# Designing a minibinder for the HigA antitoxin

The target is a HigA family addiction module antitoxin from Cyanophyceae.

Target sequence: MTKTTRTFTPDWVSSPGDAIADLLEERDWTQAQLAERLGYTTKHISQLINGKAPINEETALKLERVMGSTAAFWLRYEAQYRAALALKEEENRLKEWTSWLDQLPVKDLMNQGVIPKCRLIAKNKPGLVKKLLQFFGVASPEDWQNYYAGMEVAFRRTREEQLNMKLK

Starting binder: MSMKERLEMLKESVEKVIENYEKGDEEAKKLVKQYPPVAPHTIFKGIEAAEESSGEEAEELEELVEELSDLLDKLFEYAKEQ

Co-folded model of the target and the binder:
Amino acid sequence: MTKTTRTFTPDWVSSPGDAIADLLEERDWTQAQLAERLGYTTKHISQLINGKAPINEETALKLERVMGSTAAFWLRYEAQYRAALALKEEENRLKEWTSWLDQLPVKDLMNQGVIPKCRLIAKNKPGLVKKLLQFFGVASPEDWQNYYAGMEVAFRRTREEQLNMKLK
Amino acid sequence: MSMKERLEMLKESVEKVIENYEKGDEEAKKLVKQYPPVAPHTIFKGIEAAEESSGEEAEELEELVEELSDLLDKLFEYAKEQ
């Protein structure tokens, strides 16, 4: 097996711009030559290659005609790359939120099947944060705090109304 | 897991926390503060499920919701004591 794809590199979900750069090298084209072929400026090609400009539908169709692969491939590649970047940032954010678990009955929630049973070690905590956010249907612990305050107020108001009815 | 089963599991958990708190268990003191932010979510889901059902199922869900609501009232009082 030759040195293969970038499946194990730090950028294994490499950018579409990296793929464009690889095709330029393979074909012995300059960025200026690609710009001319696509009807873009050299600056715009540099921005595509460096990930500063997105691959939109028009660009994807032009890449299909000039460099190959389908326009659908280029658009899917762009979407996968942007999703990978977002997931990496989310991973970091979830790690920052692990102290939120100290405010919740995590072991009981595991026993109730709300979240997966696992050891409460640093490796597992970001995943538990995500599962709890999904359970509550909120985007962050701060949003949870706002959600809980509203739910607690509503519950207490309902209970006070019920108690007042009994006393009357 | 059905809503009935989820409400039953929450009820059992809260009953145990209340029982242990009343015995002076230190871990229960933490749990008494941790459940008030969590339990209303499930209780309101139970109310919604009861409204979407009928007959015996609705009556069972309503009874569980009422029992949980009573338990949660007690948790709020215990949490305030601390």

Every structure and binding outcome here is a computer prediction rather than a measurement.

## Step 1: p.Leu31Tyr

Would p.Leu31Tyr improve on the starting binder, our first baseline?

Prediction: Probably not; it looks far worse. Leu31, in the binder's second helix, rests against the target's loop residue Pro105. With tyrosine, no reliable complex emerges. The larger, more polar ring may fit poorly here, and the baseline stays.

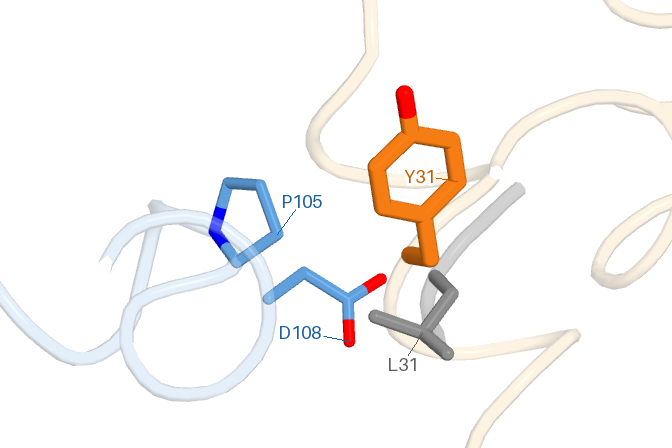
p.Leu31Tyr overlaid on the earlier pose near target Pro105 and Asp108, with the old side chain gray, the new one orange and target residues blue. The close-ups each come from a single predicted structure, whose polar contacts are dashed; only those that persist from model to model count as bonds in the text.

## Step 2: p.Asp73Glu/p.Phe76Leu

Does this variant bind more tightly than the baseline?

Prediction: No, about as tightly. In the binder's third helix, Glu73 keeps aspartate's salt bridge to target Arg159 and also reaches target Phe155. Leu76 still touches Phe155 but gives up phenylalanine's contacts with target Glu152 and Arg156, while binder Leu31 leaves target Pro105. Gains and losses may cancel. Neither replacement is kept.

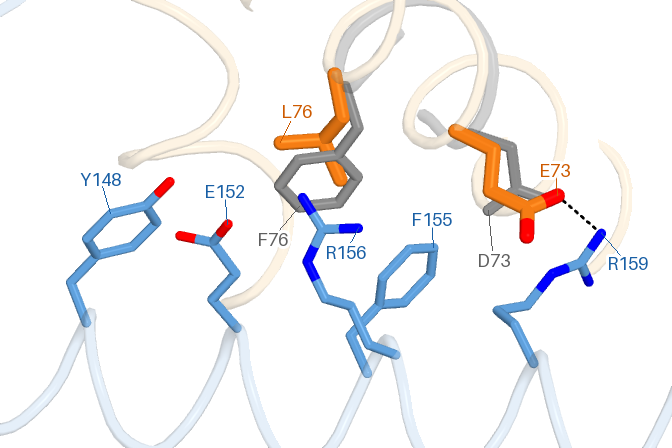
p.Asp73Glu/p.Phe76Leu with target Glu152, Phe155, Arg156 and Arg159.

## Step 3: p.Tyr35Phe/p.Phe44Ala

With these replacements, does the binder become less sticky toward the target?

Prediction: Yes, far less sticky. In the baseline's second helix, Tyr35 lies against target Pro105 and hydrogen-bonds to Asp108 and Gln112, while binder Phe44 covers target Met151, Ala154 and Phe155. The variant has no dependable pose. Losing either the hydroxyl at 35 or the ring at 44 could explain this, and both replacements are dropped.

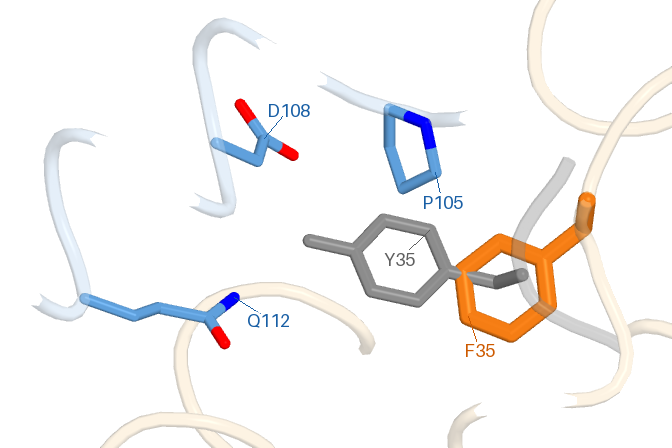
p.Tyr35Phe overlaid on the earlier pose beside target Pro105, Asp108 and Gln112.

## Step 4: p.Val38Thr/p.Asp70Leu

What is the verdict on this pair: tighter, looser or the same binding?

Prediction: Much looser, with no convincing placement. Binder Val38 ordinarily meets the target's nonpolar Pro105 and Phe136, and binder Asp70 pairs with target Arg159. Threonine brings a hydroxyl to a greasy patch and leucine removes a charge, so either could be costly. The baseline stands.

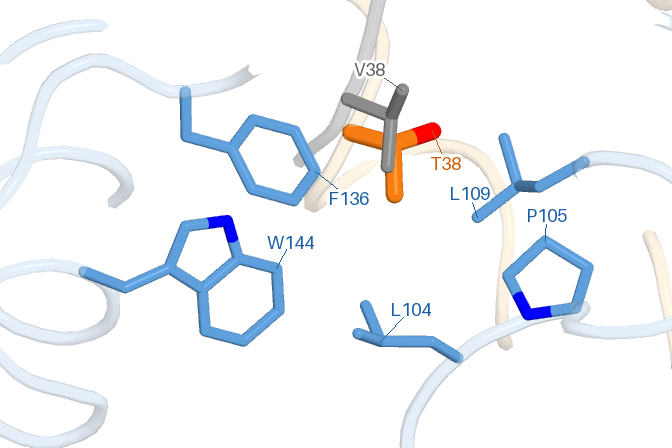
p.Val38Thr among target Pro105, Leu109 and Phe136.

## Step 5: p.Ser69Ala/p.Leu72Phe

Would these two replacements make the binder better?

Prediction: Probably not; it looks much worse. Binder Ser69 and Leu72 both touch target Phe155 in the baseline, and Ser69 also meets target Arg159. The variant cannot be placed with confidence. A ring at 72 might crowd Phe155, though losing the serine could matter too. Both are set aside.

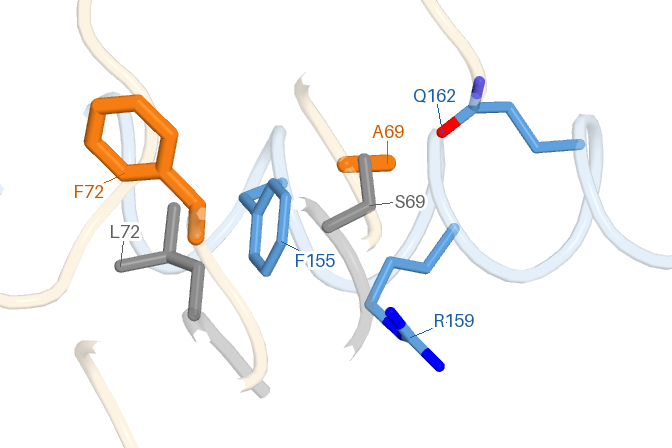
p.Ser69Ala/p.Leu72Phe near target Phe155, Arg159 and Gln162.

## Step 6: p.Leu10Ser/p.Asp73Trp

Does this variant hold the target more tightly than the baseline does?

Prediction: No, far less tightly, and its pose is uncertain. Leu10, in the binder's first helix, only grazes target Gln112, but serine there might weaken the binder's own fold. Tryptophan cannot form the salt bridge that binder Asp73 makes with target Arg159. Neither goes forward.

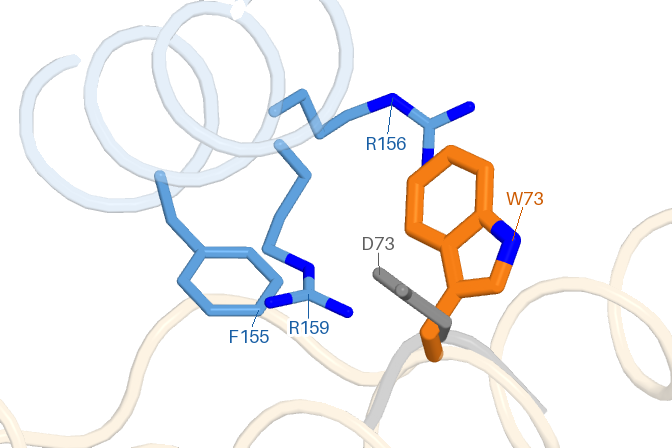
p.Asp73Trp overlaid on the earlier pose by target Phe155, Arg156 and Arg159.

## Step 7: p.Pro37Ala/p.Val38Leu

Do these replacements leave the binder less sticky?

Prediction: No, about equally sticky. Binder Ala37 touches target Trp144 and Tyr148, as proline does. Binder Leu38 keeps target Phe136 and trades Pro105 for Leu109 and Phe135. The patch seems to tolerate other nonpolar shapes, but without a gain the baseline remains.

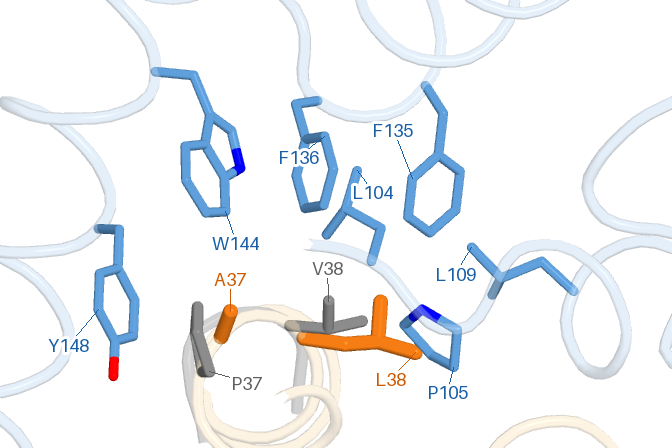
p.Pro37Ala/p.Val38Leu with target Leu109, Phe135, Phe136, Trp144 and Tyr148.

## Step 8: p.Tyr35Gln/p.Asp73Gln

Is binding tighter, looser or the same with these two glutamines?

Prediction: Much looser; no trustworthy pose appears. Glutamine can hydrogen-bond, but it lacks the ring that binder Tyr35 lays on target Pro105 and the charge that binder Asp73 offers target Arg159. Polarity alone is apparently not enough at one or both sites, and the pair is discarded.

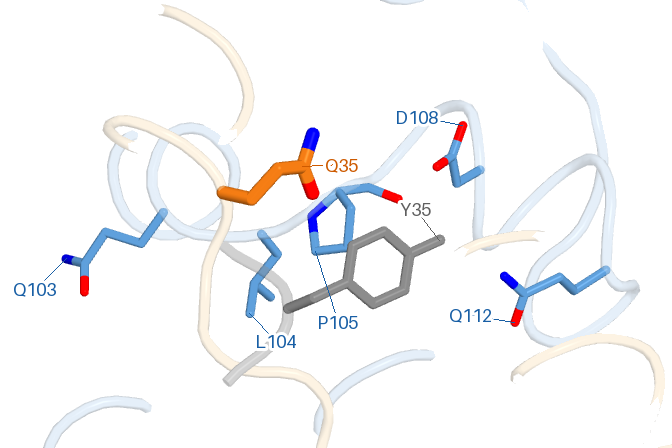
p.Tyr35Gln overlaid on the earlier pose near target Pro105, Asp108 and Gln112.

## Step 9: p.Thr42Ile/p.Phe76Tyr

Would this pair make a better binder?

Prediction: Probably, yes. Binder Thr42 only brushes target Phe135, whereas isoleucine settles against it, a plausible hydrophobic gain. Binder Tyr76 keeps phenylalanine's contacts with target Glu152 and Phe155 but not Arg156, and binder Val38 loses target Phe136. The credit cannot be divided, and both replacements enter the baseline.

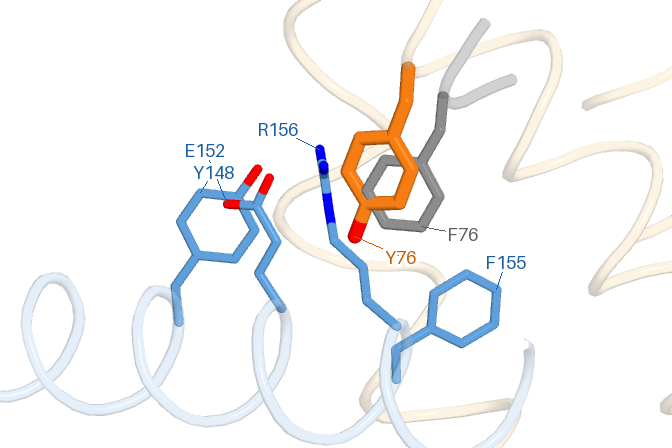
p.Phe76Tyr beside target Glu152, Phe155 and Arg156.

## Step 10: p.Pro36Thr/p.Leu72Ile

Does this variant bind more tightly than the updated baseline?

Prediction: Yes, more tightly. Binder Pro36 hardly reaches target Tyr148, but threonine hydrogen-bonds to it, which may help. Binder Ile72 preserves leucine's contact with target Phe155. Elsewhere, binder Lys80 gains a salt bridge to target Glu152, and binder Leu31 leaves target Pro105. Both replacements carry forward.

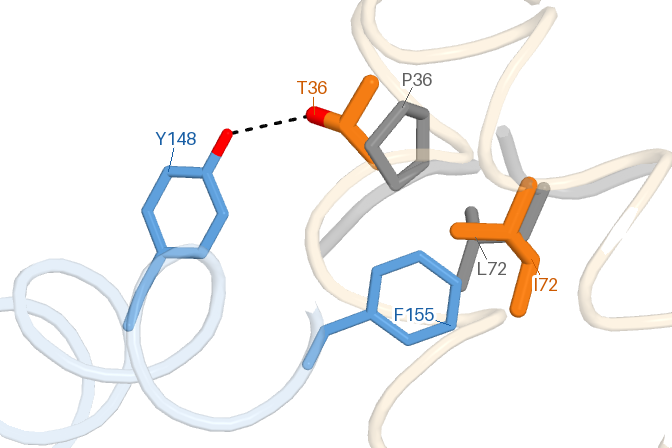
p.Pro36Thr/p.Leu72Ile with target Tyr148 and Phe155.

## Step 11: p.Gln34Ile

With p.Gln34Ile, does the binder lose stickiness?

Prediction: Yes, it is far less sticky. Binder Gln34 hydrogen-bonds to the target backbone at Asp102 and Leu104. Isoleucine still touches target Leu104 and Pro105, but its side chain cannot make those bonds, and the bond from binder Thr36 to target Tyr148 also disappears. This lone replacement suggests that the amide is an anchor, and Gln34 stays.

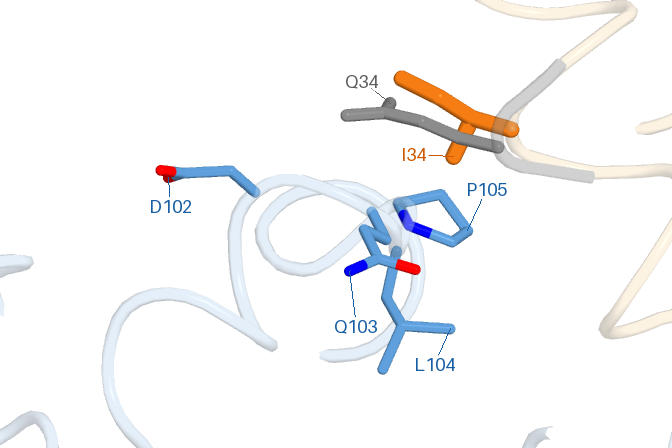
p.Gln34Ile against target Asp102, Gln103, Leu104 and Pro105.

## Step 12: p.Ser13Met/p.Ser69Asn

What is the verdict here: tighter, looser or the same?

Prediction: Much looser. Binder Met13 exchanges serine's hydrogen bond to target Gln112 for simple packing against Asp108 and Gln112. Binder Asn69 makes no lasting contact, where serine meets target Phe155 and Arg159. Either loss could be responsible, so both serines remain.

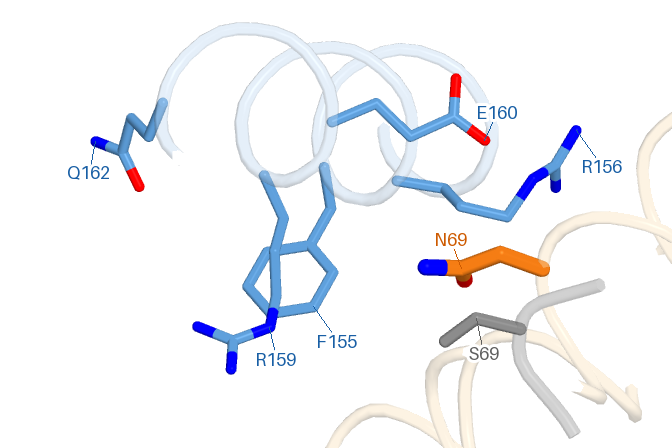
p.Ser69Asn near target Phe155, Arg159 and Gln162.

## Step 13: p.Phe44Tyr/p.Ser69His

Would these replacements improve the binder?

Prediction: Probably not; it looks far worse. Binder Phe44 sits against target Ala154 and Phe155, whereas tyrosine only skims Met151 and Thr158. Binder His69 retains serine's partners, target Phe155 and Arg159, and binder Ile43 gains Phe155. The added hydroxyl may pull the ring at 44 off its patch, though histidine could share the blame. The baseline holds.

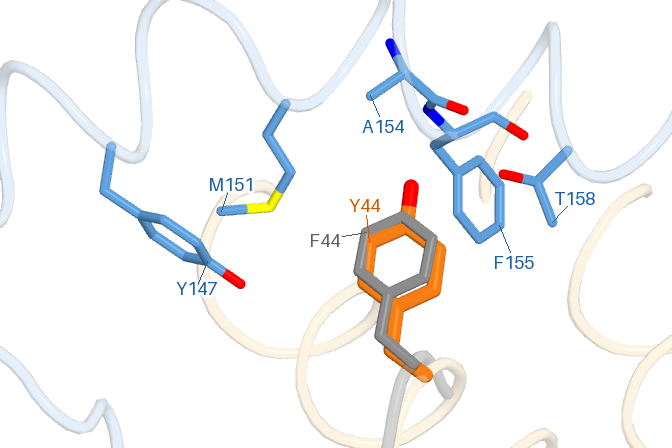
p.Phe44Tyr with target Met151, Ala154, Phe155 and Thr158.

## Step 14: p.Ser13Asn/p.Gln34Ser

Does this variant grip more tightly than the baseline?

Prediction: No, far less tightly. Binder Asn13 loses serine's hydrogen bond to target Gln112, as does the unchanged binder Tyr35. Binder Ser34 touches only target Leu104 and seems too short for glutamine's backbone bonds. Reach appears to matter along with polarity, and neither replacement is kept.

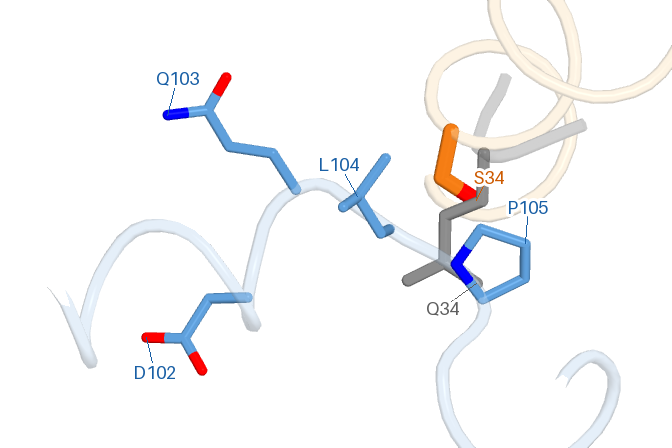
p.Gln34Ser beside target Asp102, Gln103, Leu104 and Pro105.

## Step 15: p.Tyr35Trp/p.Asp73Glu

Does this pair make the binder less sticky?

Prediction: No, it becomes stickier. Binder Trp35 gives up tyrosine's hydrogen bond to target Gln112, but keeps the one to Asp108 and extends its packing from Pro105 to Leu109. Binder Glu73, longer than aspartate, forms a salt bridge with target Arg156 as well as Arg159. Each preserves the old chemistry with more reach, which may explain the gain. Both join the baseline.

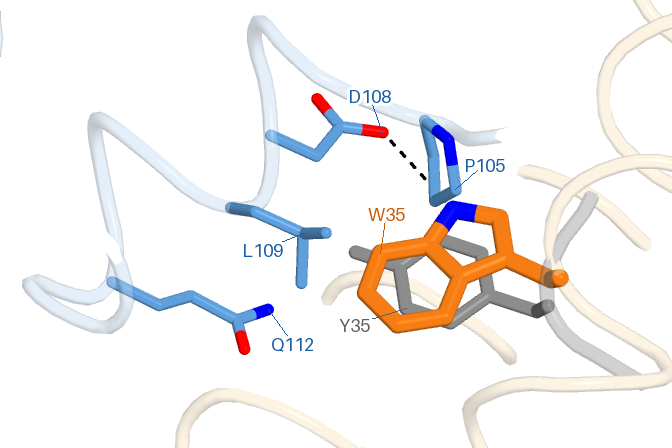
p.Tyr35Trp against target Pro105, Asp108, Leu109 and Gln112.

## Step 16: p.Met1Tyr/p.Tyr76Lys

Tighter, looser or the same: how does this variant bind?

Prediction: Looser. Binder position 1 scarcely touches target Gln112 with either side chain. Binder Lys76 only grazes target Glu152 and Phe155, where tyrosine rests firmly. Binder Val38 regains target Phe136, but binder Glu73 loses Phe155 and its salt bridges. The new positive charge may compete for Glu73 or repel the target's arginines. The baseline is unchanged.

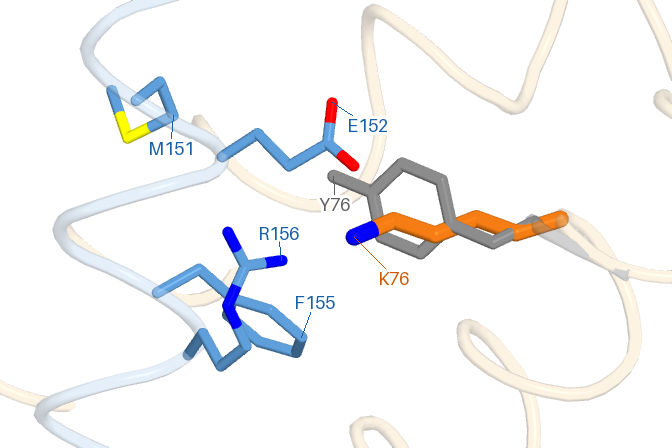
p.Tyr76Lys near target Glu152, Phe155 and Arg156.

## Step 17: p.Pro40Leu

Would p.Pro40Leu make the binder better?

Prediction: Probably, yes. Binder Pro40 touches only target Met151, while leucine also reaches Tyr148, Glu152 and Phe155. Binder Trp35 and Val38 gain contacts too, although binder Ser69 and Tyr76 leave Phe155 and the Lys80 salt bridge goes. Leucine seems to fill this largely nonpolar surface better, and it is adopted.

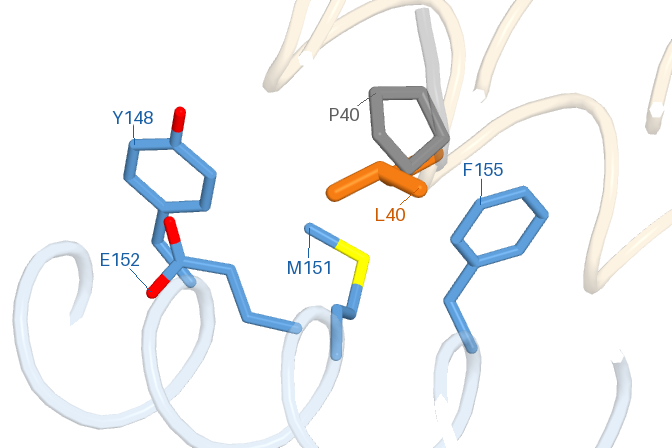
p.Pro40Leu among target Tyr148, Met151, Glu152 and Phe155.

## Step 18: p.Leu40Arg/p.Ser69Tyr

Does this variant bind more tightly than the baseline?

Prediction: No, far less tightly. Binder Arg40 keeps only target Tyr148 from leucine's contacts, and binder Trp35, Val38 and His41 also lose some. Binder Tyr69 spreads beyond target Arg159 to Phe155, Thr158 and Gln162, yet the pair still fares badly, perhaps because a charged side chain suits position 40 poorly. Neither is kept.

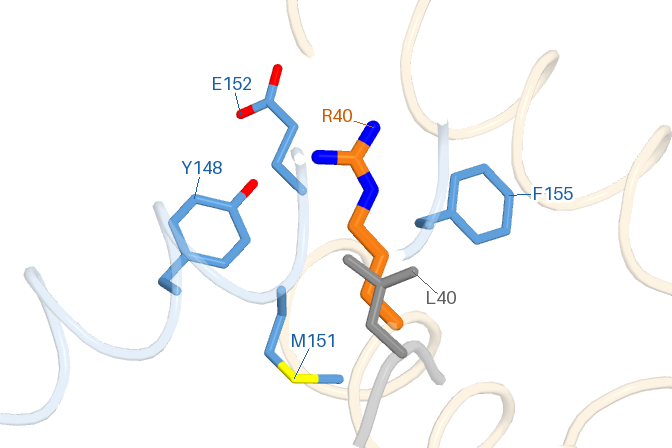
p.Leu40Arg with target Tyr148, Met151, Glu152 and Phe155.

## The resulting design

The best design comes from step 17 and carries p.Tyr35Trp/p.Pro36Thr/p.Pro40Leu/p.Thr42Ile/p.Leu72Ile/p.Asp73Glu/p.Phe76Tyr. It is predicted to be far better than the starting binder, with a confidently modelled interface.

Final binder: MSMKERLEMLKESVEKVIENYEKGDEEAKKLVKQWTPVALHIIFKGIEAAEESSGEEAEELEELVEELSDLIEKLYEYAKEQ

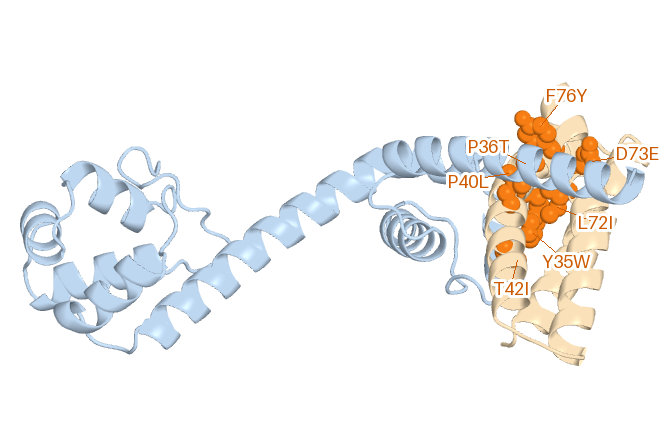
The final complex, with the target pale blue, the binder pale orange and side chains that differ from the start as orange spheres.

## What this target wants from a binder

Around target Asp102 to Gln112, the predictions favor well-placed hydrogen bonds: glutamine at binder position 34 for the backbone, serine at 13 for Gln112, and at 35 an aromatic ring that can donate a bond to Asp108.

On the target's hydrophobic surface, from Phe135 to Phe155, they favor nonpolar packing by binder Val38, Leu40, Ile42, Phe44 and Ile72, with Thr36, Pro37 and Tyr76 alongside. Binder His41, never replaced, hydrogen-bonds to target Tyr147 and the Phe135 backbone. Facing the target's Arg156, Arg159 and Lys166, they favor acids, especially binder Glu73, accompanied by Glu66, Asp70 and Glu77.

The predictions argue against tyrosine at binder position 31, losing the amide at 34, adding polar groups at 38, 40 or 44, neutralizing 70 or 73, lysine at 76, and replacing Ser69. Only the warnings at 31 and 34 rest on single replacements; the others come from pairs and are less certain.